A nanobody against the ribonuclease P protein component of the Microgenomates group

The site on this target posed a problem of mixed chemistry. Aliphatic side chains on a short helix and the adjoining strands lay among lysines, glutamines and exposed backbone, so a binder had to cover nonpolar surface while accommodating charged and polar groups close by. Nothing was measured in the laboratory: all structures and outcomes were computed predictions.

Target sequence: MLPKKNRLTLKADFQTVLKQGKIQHAKYYAFSCVLTEAPEKKVGIIVSNKISKKAVERNKIRRAARAAAQEMLENLPNGILGVFLAKPQANLQTHGVLNKDAREVLKKVV

Starting nanobody (VHH) sequence: EVQLVESGGGLVQAGGSLRLSCVASGITEPLYLMAWYRQPPGNERDWVATIQGTNISYADSVKGRFTVSRDNAKNTLYLQMNSLEPEDTATYYCWDGIRMIWGQGTLVTVSS

Co-folded model of the target and the binder:
């Protein structure tokens, strides 16, 4: 589970990352990020209700992305602020498939 | 209320070109993060291209044939599609990544 200190929570940070970041794409996720001068690494995840009306399904997609971020945390650049954006194709995929895709997109910013 | 409306779809012969438009209405801020997706018949929506600030990226299947542009004065996103192939047949959707909204789509049919 991604530690709370490594979770992006501030609305202003989400906006900065989405407006000014550099986006990378995989099959089920996109990932946008910026590098700051701070040492902390923070990752957030957005899963739209339009992908699924079922909270259980959206939470599966969030958990898979957070697991990938935790697994790769040491490899991410210091000061990274990043946001996963789930794609419509992520709906009804297994945790393992989603986790693998999330790791693939993160490899593009390592 | 913010809305995205796509237009410019239609029937075109293989090798032809089309220009799609996506007009955003009801917005008070510029178009920062925008994308084109497409949904072939019987398939899921698939990513085509993204513009984020000055950075533009394309799916491998469309690189060199498709060009994204944006006119912030008109709140419009464009997709220029050249050298169209039957495999490009799909409903094309505009997506706003800041507001997390989709357009209704415009159908492109490429015949051989």
């Amino acid at each position: 589970m991604l530690p709370k200190k490594n979770r992006l929570t501030l609305k202003a940070d989400f906006q900065t990352v989405l407006k000014q970041g550099k986006i990378q794409h995989a099959k089920y996720y996109a990932f946008s990020c910026v590098l700051t001068e701070a040492p902390e690494k923070k990752v957030g995840i957005i899963v739209s209700n339009k992908i699924s009306k079922k909270a259980v399904e959206r939470n599966k997609i969030r958990r898979a992305a957070r697991a990938a971020a935790q697994e790769m945390l040491e490899n991410l650049p210091n000061g990274i602020l990043g946001v996963f954006l789930a794609k419509p194709q992520a709906n009804l995929q297994t945790h393992g498939v989603l986790n693998k895709d999330a790791r693939e997109v993160l490899k593009k910013v390592v | 209320e913010v809305q995205l409306v796509e237009s410019g779809g239609g029937l075109v012969q293989a090798g032809g070109s089309l220009r799609l438009s996506c007009v955003a209405s009801g917005i008070t801020e510029p178009l920062y993060l925008m994308a084109w997706y497409r949904q072939p018949p019987g398939n899921e929506r698939d990513w085509v291209a993204t513009i984020q600030g000055t950075n533009i990226s394309y799916a491998d299947s469309v690189k060199g044939r498709f060009t994204v542009s944006r006119d912030n004065a008109k709140n419009t996103l464009y997709l220029q599609m050249n050298s169209l192939e039957p495999e490009d047949t799909a409903t094309y959707y505009c997506w706003d990544g800041i507001r997390m909204i989709w357009g209704q789509g415009t159908l492109v049919t490429v015949s051989s």

Residues were numbered sequentially along each chain, without an antibody numbering scheme. In the starting model, the binder's CDR1 met target Lys19 and Ile23, and CDR2 lay along the target segment from Leu18 to His25. CDR3 reached target Leu18, Lys19, Ile46 and Ser48, while the framework touched His25, Pro88 and Gln89. All mutations were in the binder. Each mutant was made from and compared with the current lead, the best design up to that point.

Mutant 1. Ser57 to Asn, in CDR2, was predicted to render the binder far less potent than the starting design. The serine had grazed target Ile23 and His25, whereas the asparagine grazed only Ile23. A longer polar side chain may have fitted poorly against this strand, though so small a change in contacts hardly explained so large an effect.

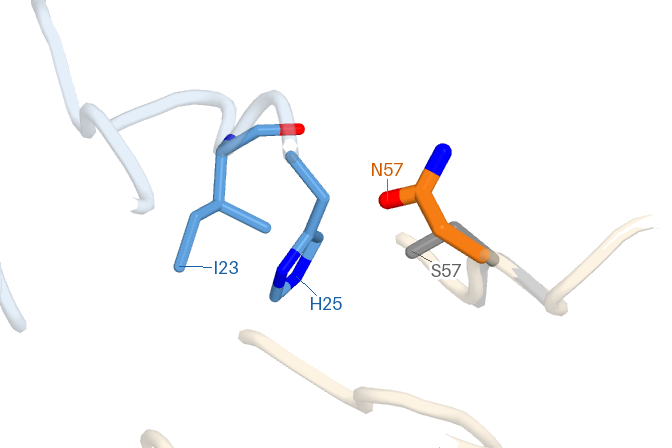
Ser57 to Asn beside target Ile23 and His25, with the old side chain gray, the new one orange and target residues blue, as in all close-ups. Throughout, dashed lines are the polar contacts of just the one model drawn; the text goes by what most predictions agree on, which may be fewer bonds.

Mutant 2. The variant combining Asn55 to Ser and Ser57 to Tyr, both in CDR2, was computed to bind much less avidly than the current lead. Asn55 had lightly touched target Gly21, and Ser57 had done the same at Ile23 and His25. The mutant could not be placed reliably on the target. Tyrosine may have been too bulky, but the effects of the two mutations could not be separated.

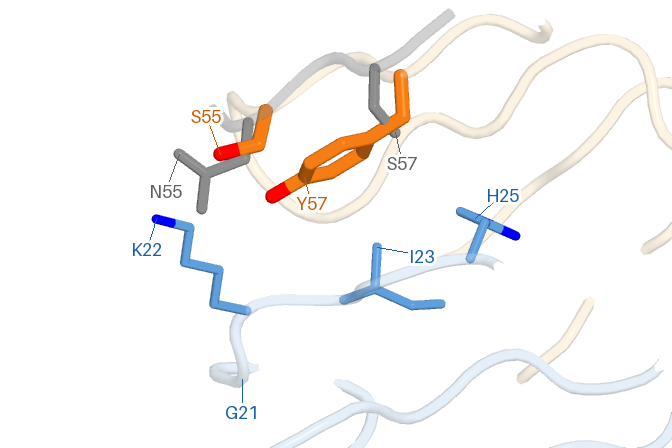
Asn55 to Ser and Ser57 to Tyr near target Gly21, Lys22, Ile23 and His25.

Mutant 3. Carrying Leu33 to Tyr in CDR1 and Met100 to Gln in CDR3, the binder was expected to bind far worse than the current lead. Leu33 had rested against target Ile23, and Met100 against Ile46 and Ser48. Both mutations brought polar groups to nonpolar contacts, but the mutant gave no dependable model, and this comparison alone could not assign the loss to either.

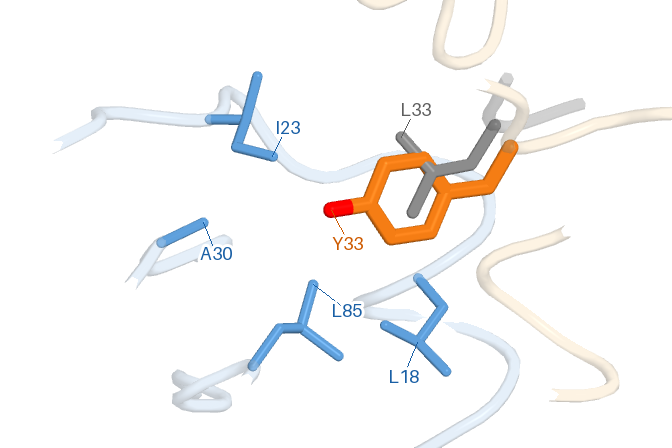
Leu33 to Tyr among target Leu18, Ile23, Ala30 and Leu85.

Mutant 4. Ser57 to Pro was predicted to make the binder more potent, and this mutant became the current lead. Like serine, proline made only glancing contact with target Ile23 and His25, so new contacts did not account for the gain. Its compact nonpolar ring restricts the backbone and may have held this end of CDR2 in a shape suited to the target strand.

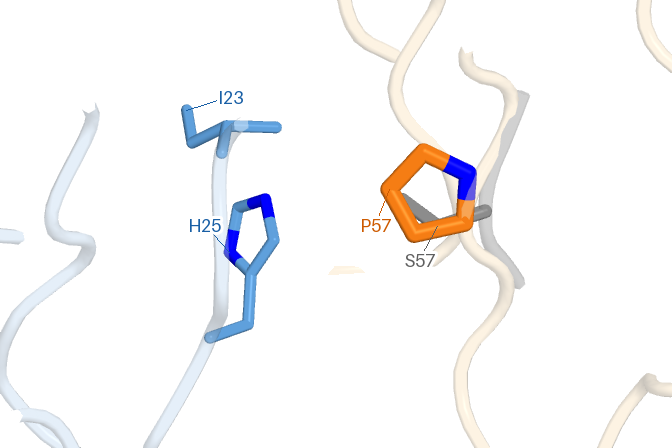
Ser57 to Pro next to target Ile23 and His25.

Mutant 5. The Met100 to Gln variant was expected to bind more avidly than the current lead and replaced it, retaining Pro57. Glutamine kept methionine's packing against target Ile46 but gave up that against Ser48. The contacts offered no clear reason for the gain, although an amide may have suited a partly exposed position. The result pointed to Tyr33 as the likelier liability in mutant 3, which had, however, lacked Pro57.

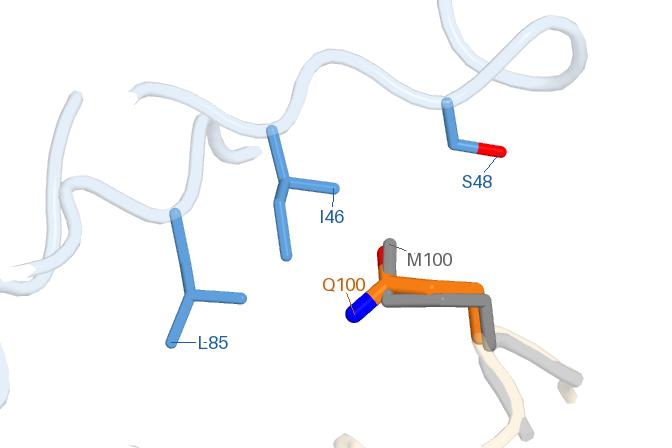
Met100 to Gln near target Ile46, Ser48 and Leu85.

Mutant 6. With the reversion Pro57 to Ser, the binder was computed to bind far worse than the current lead. Proline had brushed target Ile23 and His25, and serine reached only His25. In the framework, Trp47 lost its hydrogen bond to target His25, Glu44 lost its packing on Gln89, and Arg45 lost a backbone hydrogen bond to Gln89. Arg45 instead met target Pro88, and Trp102 met Lys50. These distant changes suggested that proline influenced how the whole nanobody was seated.

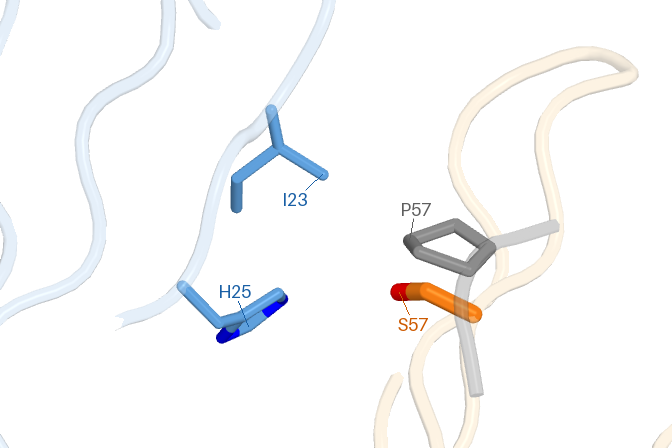
Pro57 to Ser alongside target Ile23 and His25.

Mutant 7. Tyr32 to Phe together with Leu33 to Arg, both in CDR1, was predicted to leave the binder far less potent. In the current lead, Tyr32 lay against target Lys19 and Leu33 against Leu18. No credible arrangement emerged for the mutant. Placing a charge on a nonpolar patch was a plausible cause, but loss of the tyrosine hydroxyl could also have contributed.

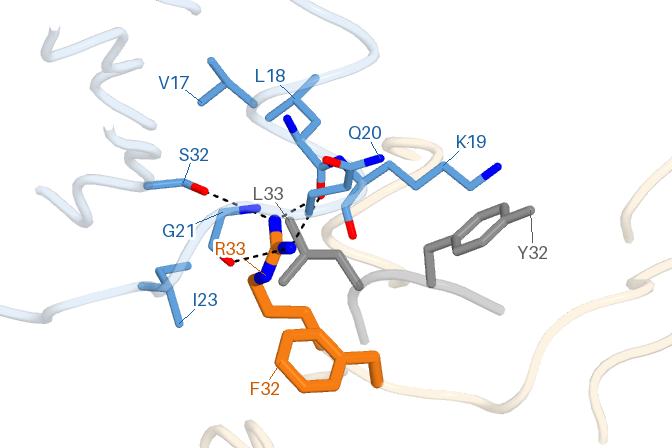
Tyr32 to Phe and Leu33 to Arg near target Leu18, Lys19 and Ile23.

Mutant 8. The variant with Tyr32 to Trp and Gln100 to Ile was predicted to bind less avidly than the current lead. Each new side chain kept its predecessor's partner, target Lys19 for Trp32 and Ile46 for Ile100. The binder's Glu44 and Arg45 lost their contacts with target Gln89, while Arg45 gained packing on Pro88, Trp47 gained packing on Lys87, and Asn55 formed a hydrogen bond to the Ile23 backbone. The more hydrophobic pair thus shifted the modelled interface without benefit, and neither mutation could be singled out.

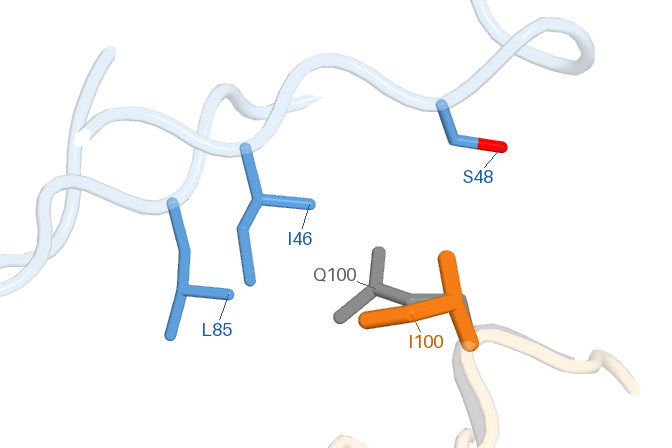
Gln100 to Ile near target Ile46, Ser48 and Leu85.

Mutant 9. Bearing Asn55 to Val, the binder was predicted to bind much worse than the current lead. Asparagine had only skimmed target Lys22 and Ile23, and valine made no consistent contact. The penalty was larger than these light contacts would suggest. Asparagine readily adopts turn conformations that beta-branched valine resists, so the shape of CDR2 may have suffered.

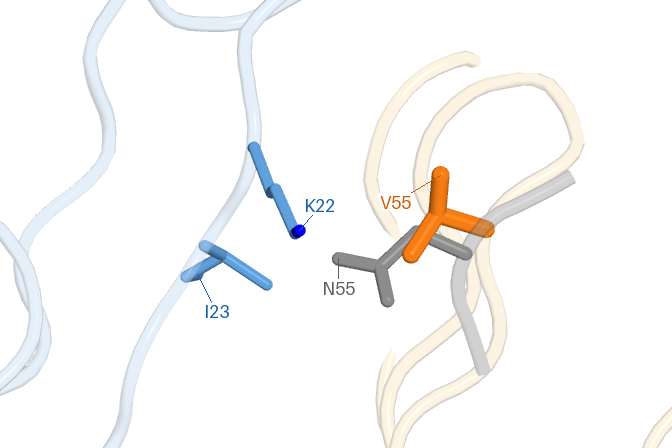
Asn55 to Val beside target Lys22 and Ile23.

Mutant 10. Gln52 to Glu, in CDR2, was expected to render the binder far less potent. The glutamine had packed against target Gly21 and Ile23 and formed hydrogen bonds to Ser32 and to the backbone of Leu18, Gly21 and Ile23. The mutant's position on the target was left uncertain. Glutamate has nearly the same shape, but its charge was probably costly to bury near backbone carbonyls, even on a lysine-rich protein.

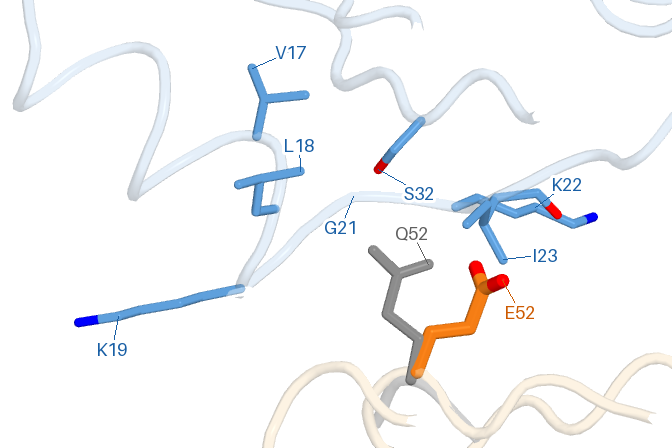
Gln52 to Glu, laid onto the earlier design's pose, near target Leu18, Gly21, Ile23 and Ser32.

Mutant 11. The Ile98 to Arg variant, altered in CDR3, was predicted to bind far less avidly than the current lead. Isoleucine had rested on target Leu18, and no reliable complex was obtained with arginine. A long, positively charged side chain presumably matched poorly with a leucine flanked by target Lys19.

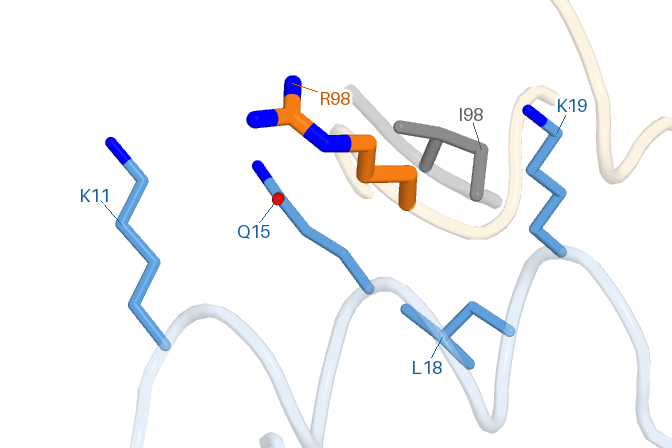
Ile98 to Arg near target Lys11, Gln15, Leu18 and Lys19.

Mutant 12. Carrying Gln52 to Thr and Ile98 to Val, the binder was predicted to bind better, and it became the current lead with Pro57 and Gln100 retained. Threonine kept only the packing on target Ile23, giving up glutamine's hydrogen bonds. Valine touched target Lys19 as well as Leu18. The binder's Leu33 moved from target Leu18 to Ile23, Tyr37 gained contact with Lys87, and Arg45 exchanged its backbone hydrogen bond to Gln89 for packing on Pro88. The smaller side chains may have allowed closer seating, although neither could be credited alone. The hydrogen bonds of Gln52 were dispensable in this combination, supporting charge as the difficulty in mutant 10.

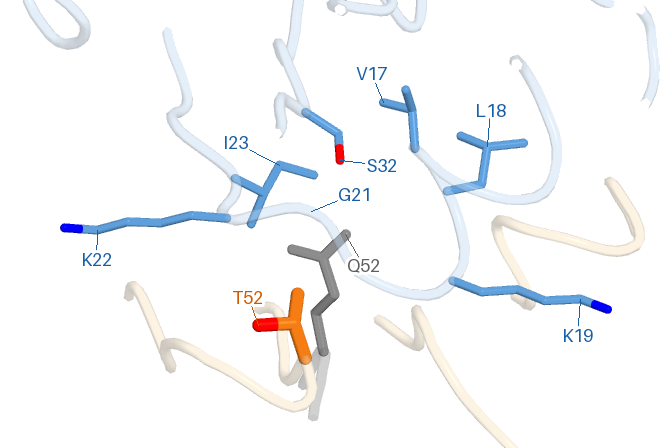
Gln52 to Thr near target Leu18, Gly21, Ile23 and Ser32.

Mutant 13. Leu33 to Ala was computed to make the binder far less potent than the current lead. Leucine had covered part of target Ile23, and the alanine mutant yielded no trustworthy placement. A methyl group was probably too short to fill that space. Together with the tyrosine and arginine double mutants, this suggested a need for a medium-sized aliphatic side chain.

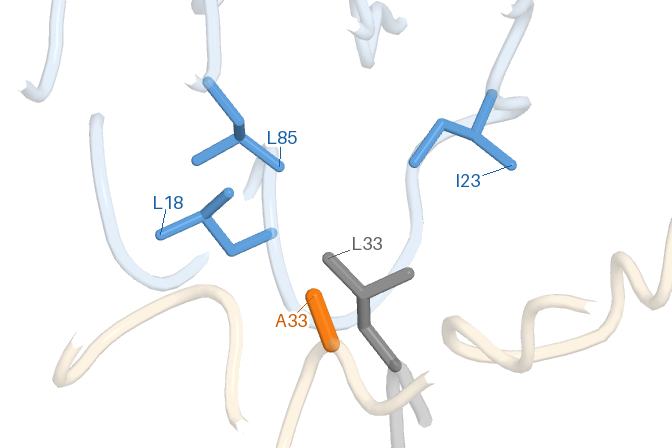
Leu33 to Ala facing target Leu18, Ile23 and Leu85.

Mutant 14. The Asn55 to Phe variant was expected to bind much less avidly than the current lead. Asn55 now packed against target Lys22 and formed a hydrogen bond to the Ile23 backbone. Phenylalanine packed against both residues but lost that bond, while the binder's Thr52 lost contact with Ile23 and Thr54 with Lys22. The ring appeared to gain its own contacts at its neighbours' expense.

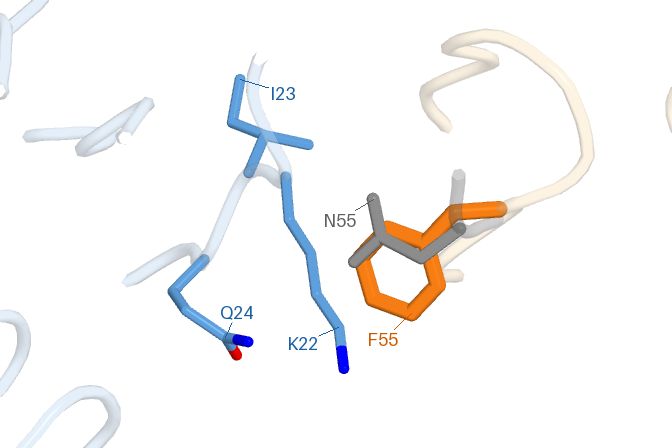
Asn55 to Phe beside target Lys22, Ile23 and Gln24.

Mutant 15. With Tyr32 to Arg, the binder was predicted to bind far worse than the current lead. The tyrosine had lain against target Lys19, and the mutant could not be positioned with confidence. An aromatic ring can cover a lysine's methylene chain and tolerate its charge, whereas arginine probably introduced repulsion.

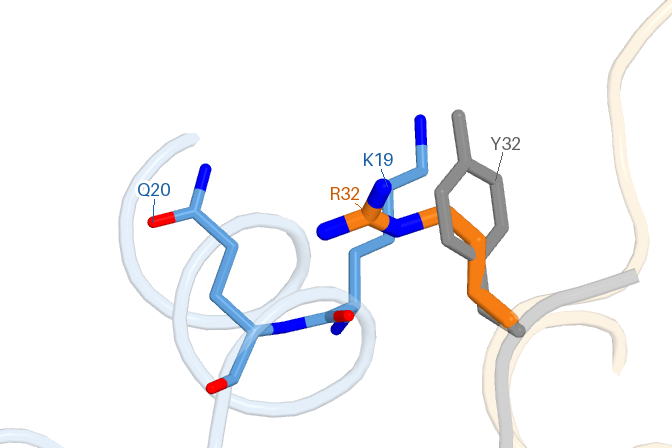
Tyr32 to Arg, laid onto the earlier design's pose, near target Lys19 and Gln20.

Mutant 16. Asn55 to Asp was expected to render the binder far less potent. Asparagine's packing on target Lys22 and hydrogen bond to the Ile23 backbone gave way to faint contact with both, and no salt bridge to Lys22 appeared. The binder's Thr50 also lost its packing on target His25, and Thr54 its packing on Lys22. Aspartate, like valine and phenylalanine, lacks a side-chain hydrogen bond donor, so the neutral amide may have mattered alongside loop shape.

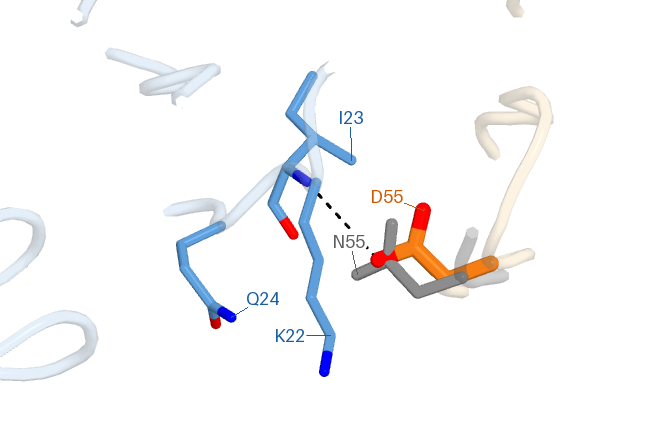
Asn55 to Asp beside target Lys22, Ile23 and Gln24.

The best design overall was mutant 12, which differed from the start by Gln52 to Thr, Ser57 to Pro, Ile98 to Val and Met100 to Gln. It was predicted to bind far better than the starting nanobody, with a confidently modelled interface.

Final sequence: EVQLVESGGGLVQAGGSLRLSCVASGITEPLYLMAWYRQPPGNERDWVATITGTNIPYADSVKGRFTVSRDNAKNTLYLQMNSLEPEDTATYYCWDGVRQIWGQGTLVTVSS

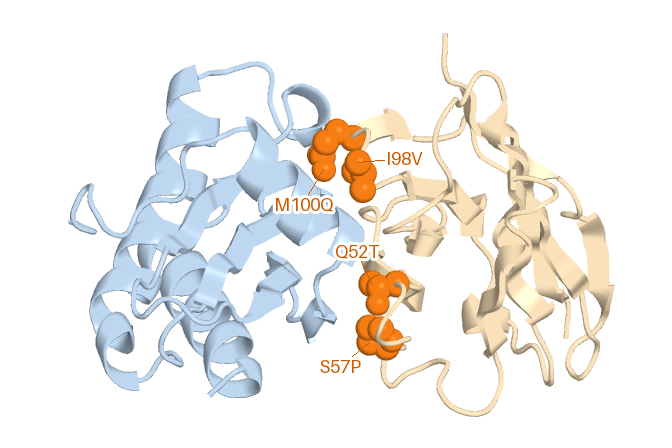
The whole final complex, with the target pale blue, the binder pale orange and side chains that differ from the start shown as orange spheres.

The predictions favored a binder that covered target Ile23 with compact side chains: Leu33, Thr50, Thr52 and Pro57, with proline preferred over serine. Along the same segment, they favored the neutral amide of Asn55 at the Ile23 backbone, accompanied by hydrogen bonds from Thr54 to the Gly21 backbone and from Thr50 and Trp47 to His25. On the target helix, the preferred design placed a small aliphatic residue, Val98, against Leu18 and Lys19, and an aromatic one, Tyr32, against Lys19, which also formed a salt bridge with the binder's Glu29. Gln100 was preferred to methionine beside target Ile46. The binder's Trp95 on target Leu85 and its framework contacts with Lys87, Pro88 and Gln89 completed the interface but were never varied. The predictions disfavored positive charge at binder positions 32 and 98, and probably 33, as well as negative charge at 52 and 55. They also weighed against shortening Leu33 to alanine, placing hydrophobic residues at 55, and putting asparagine at 57.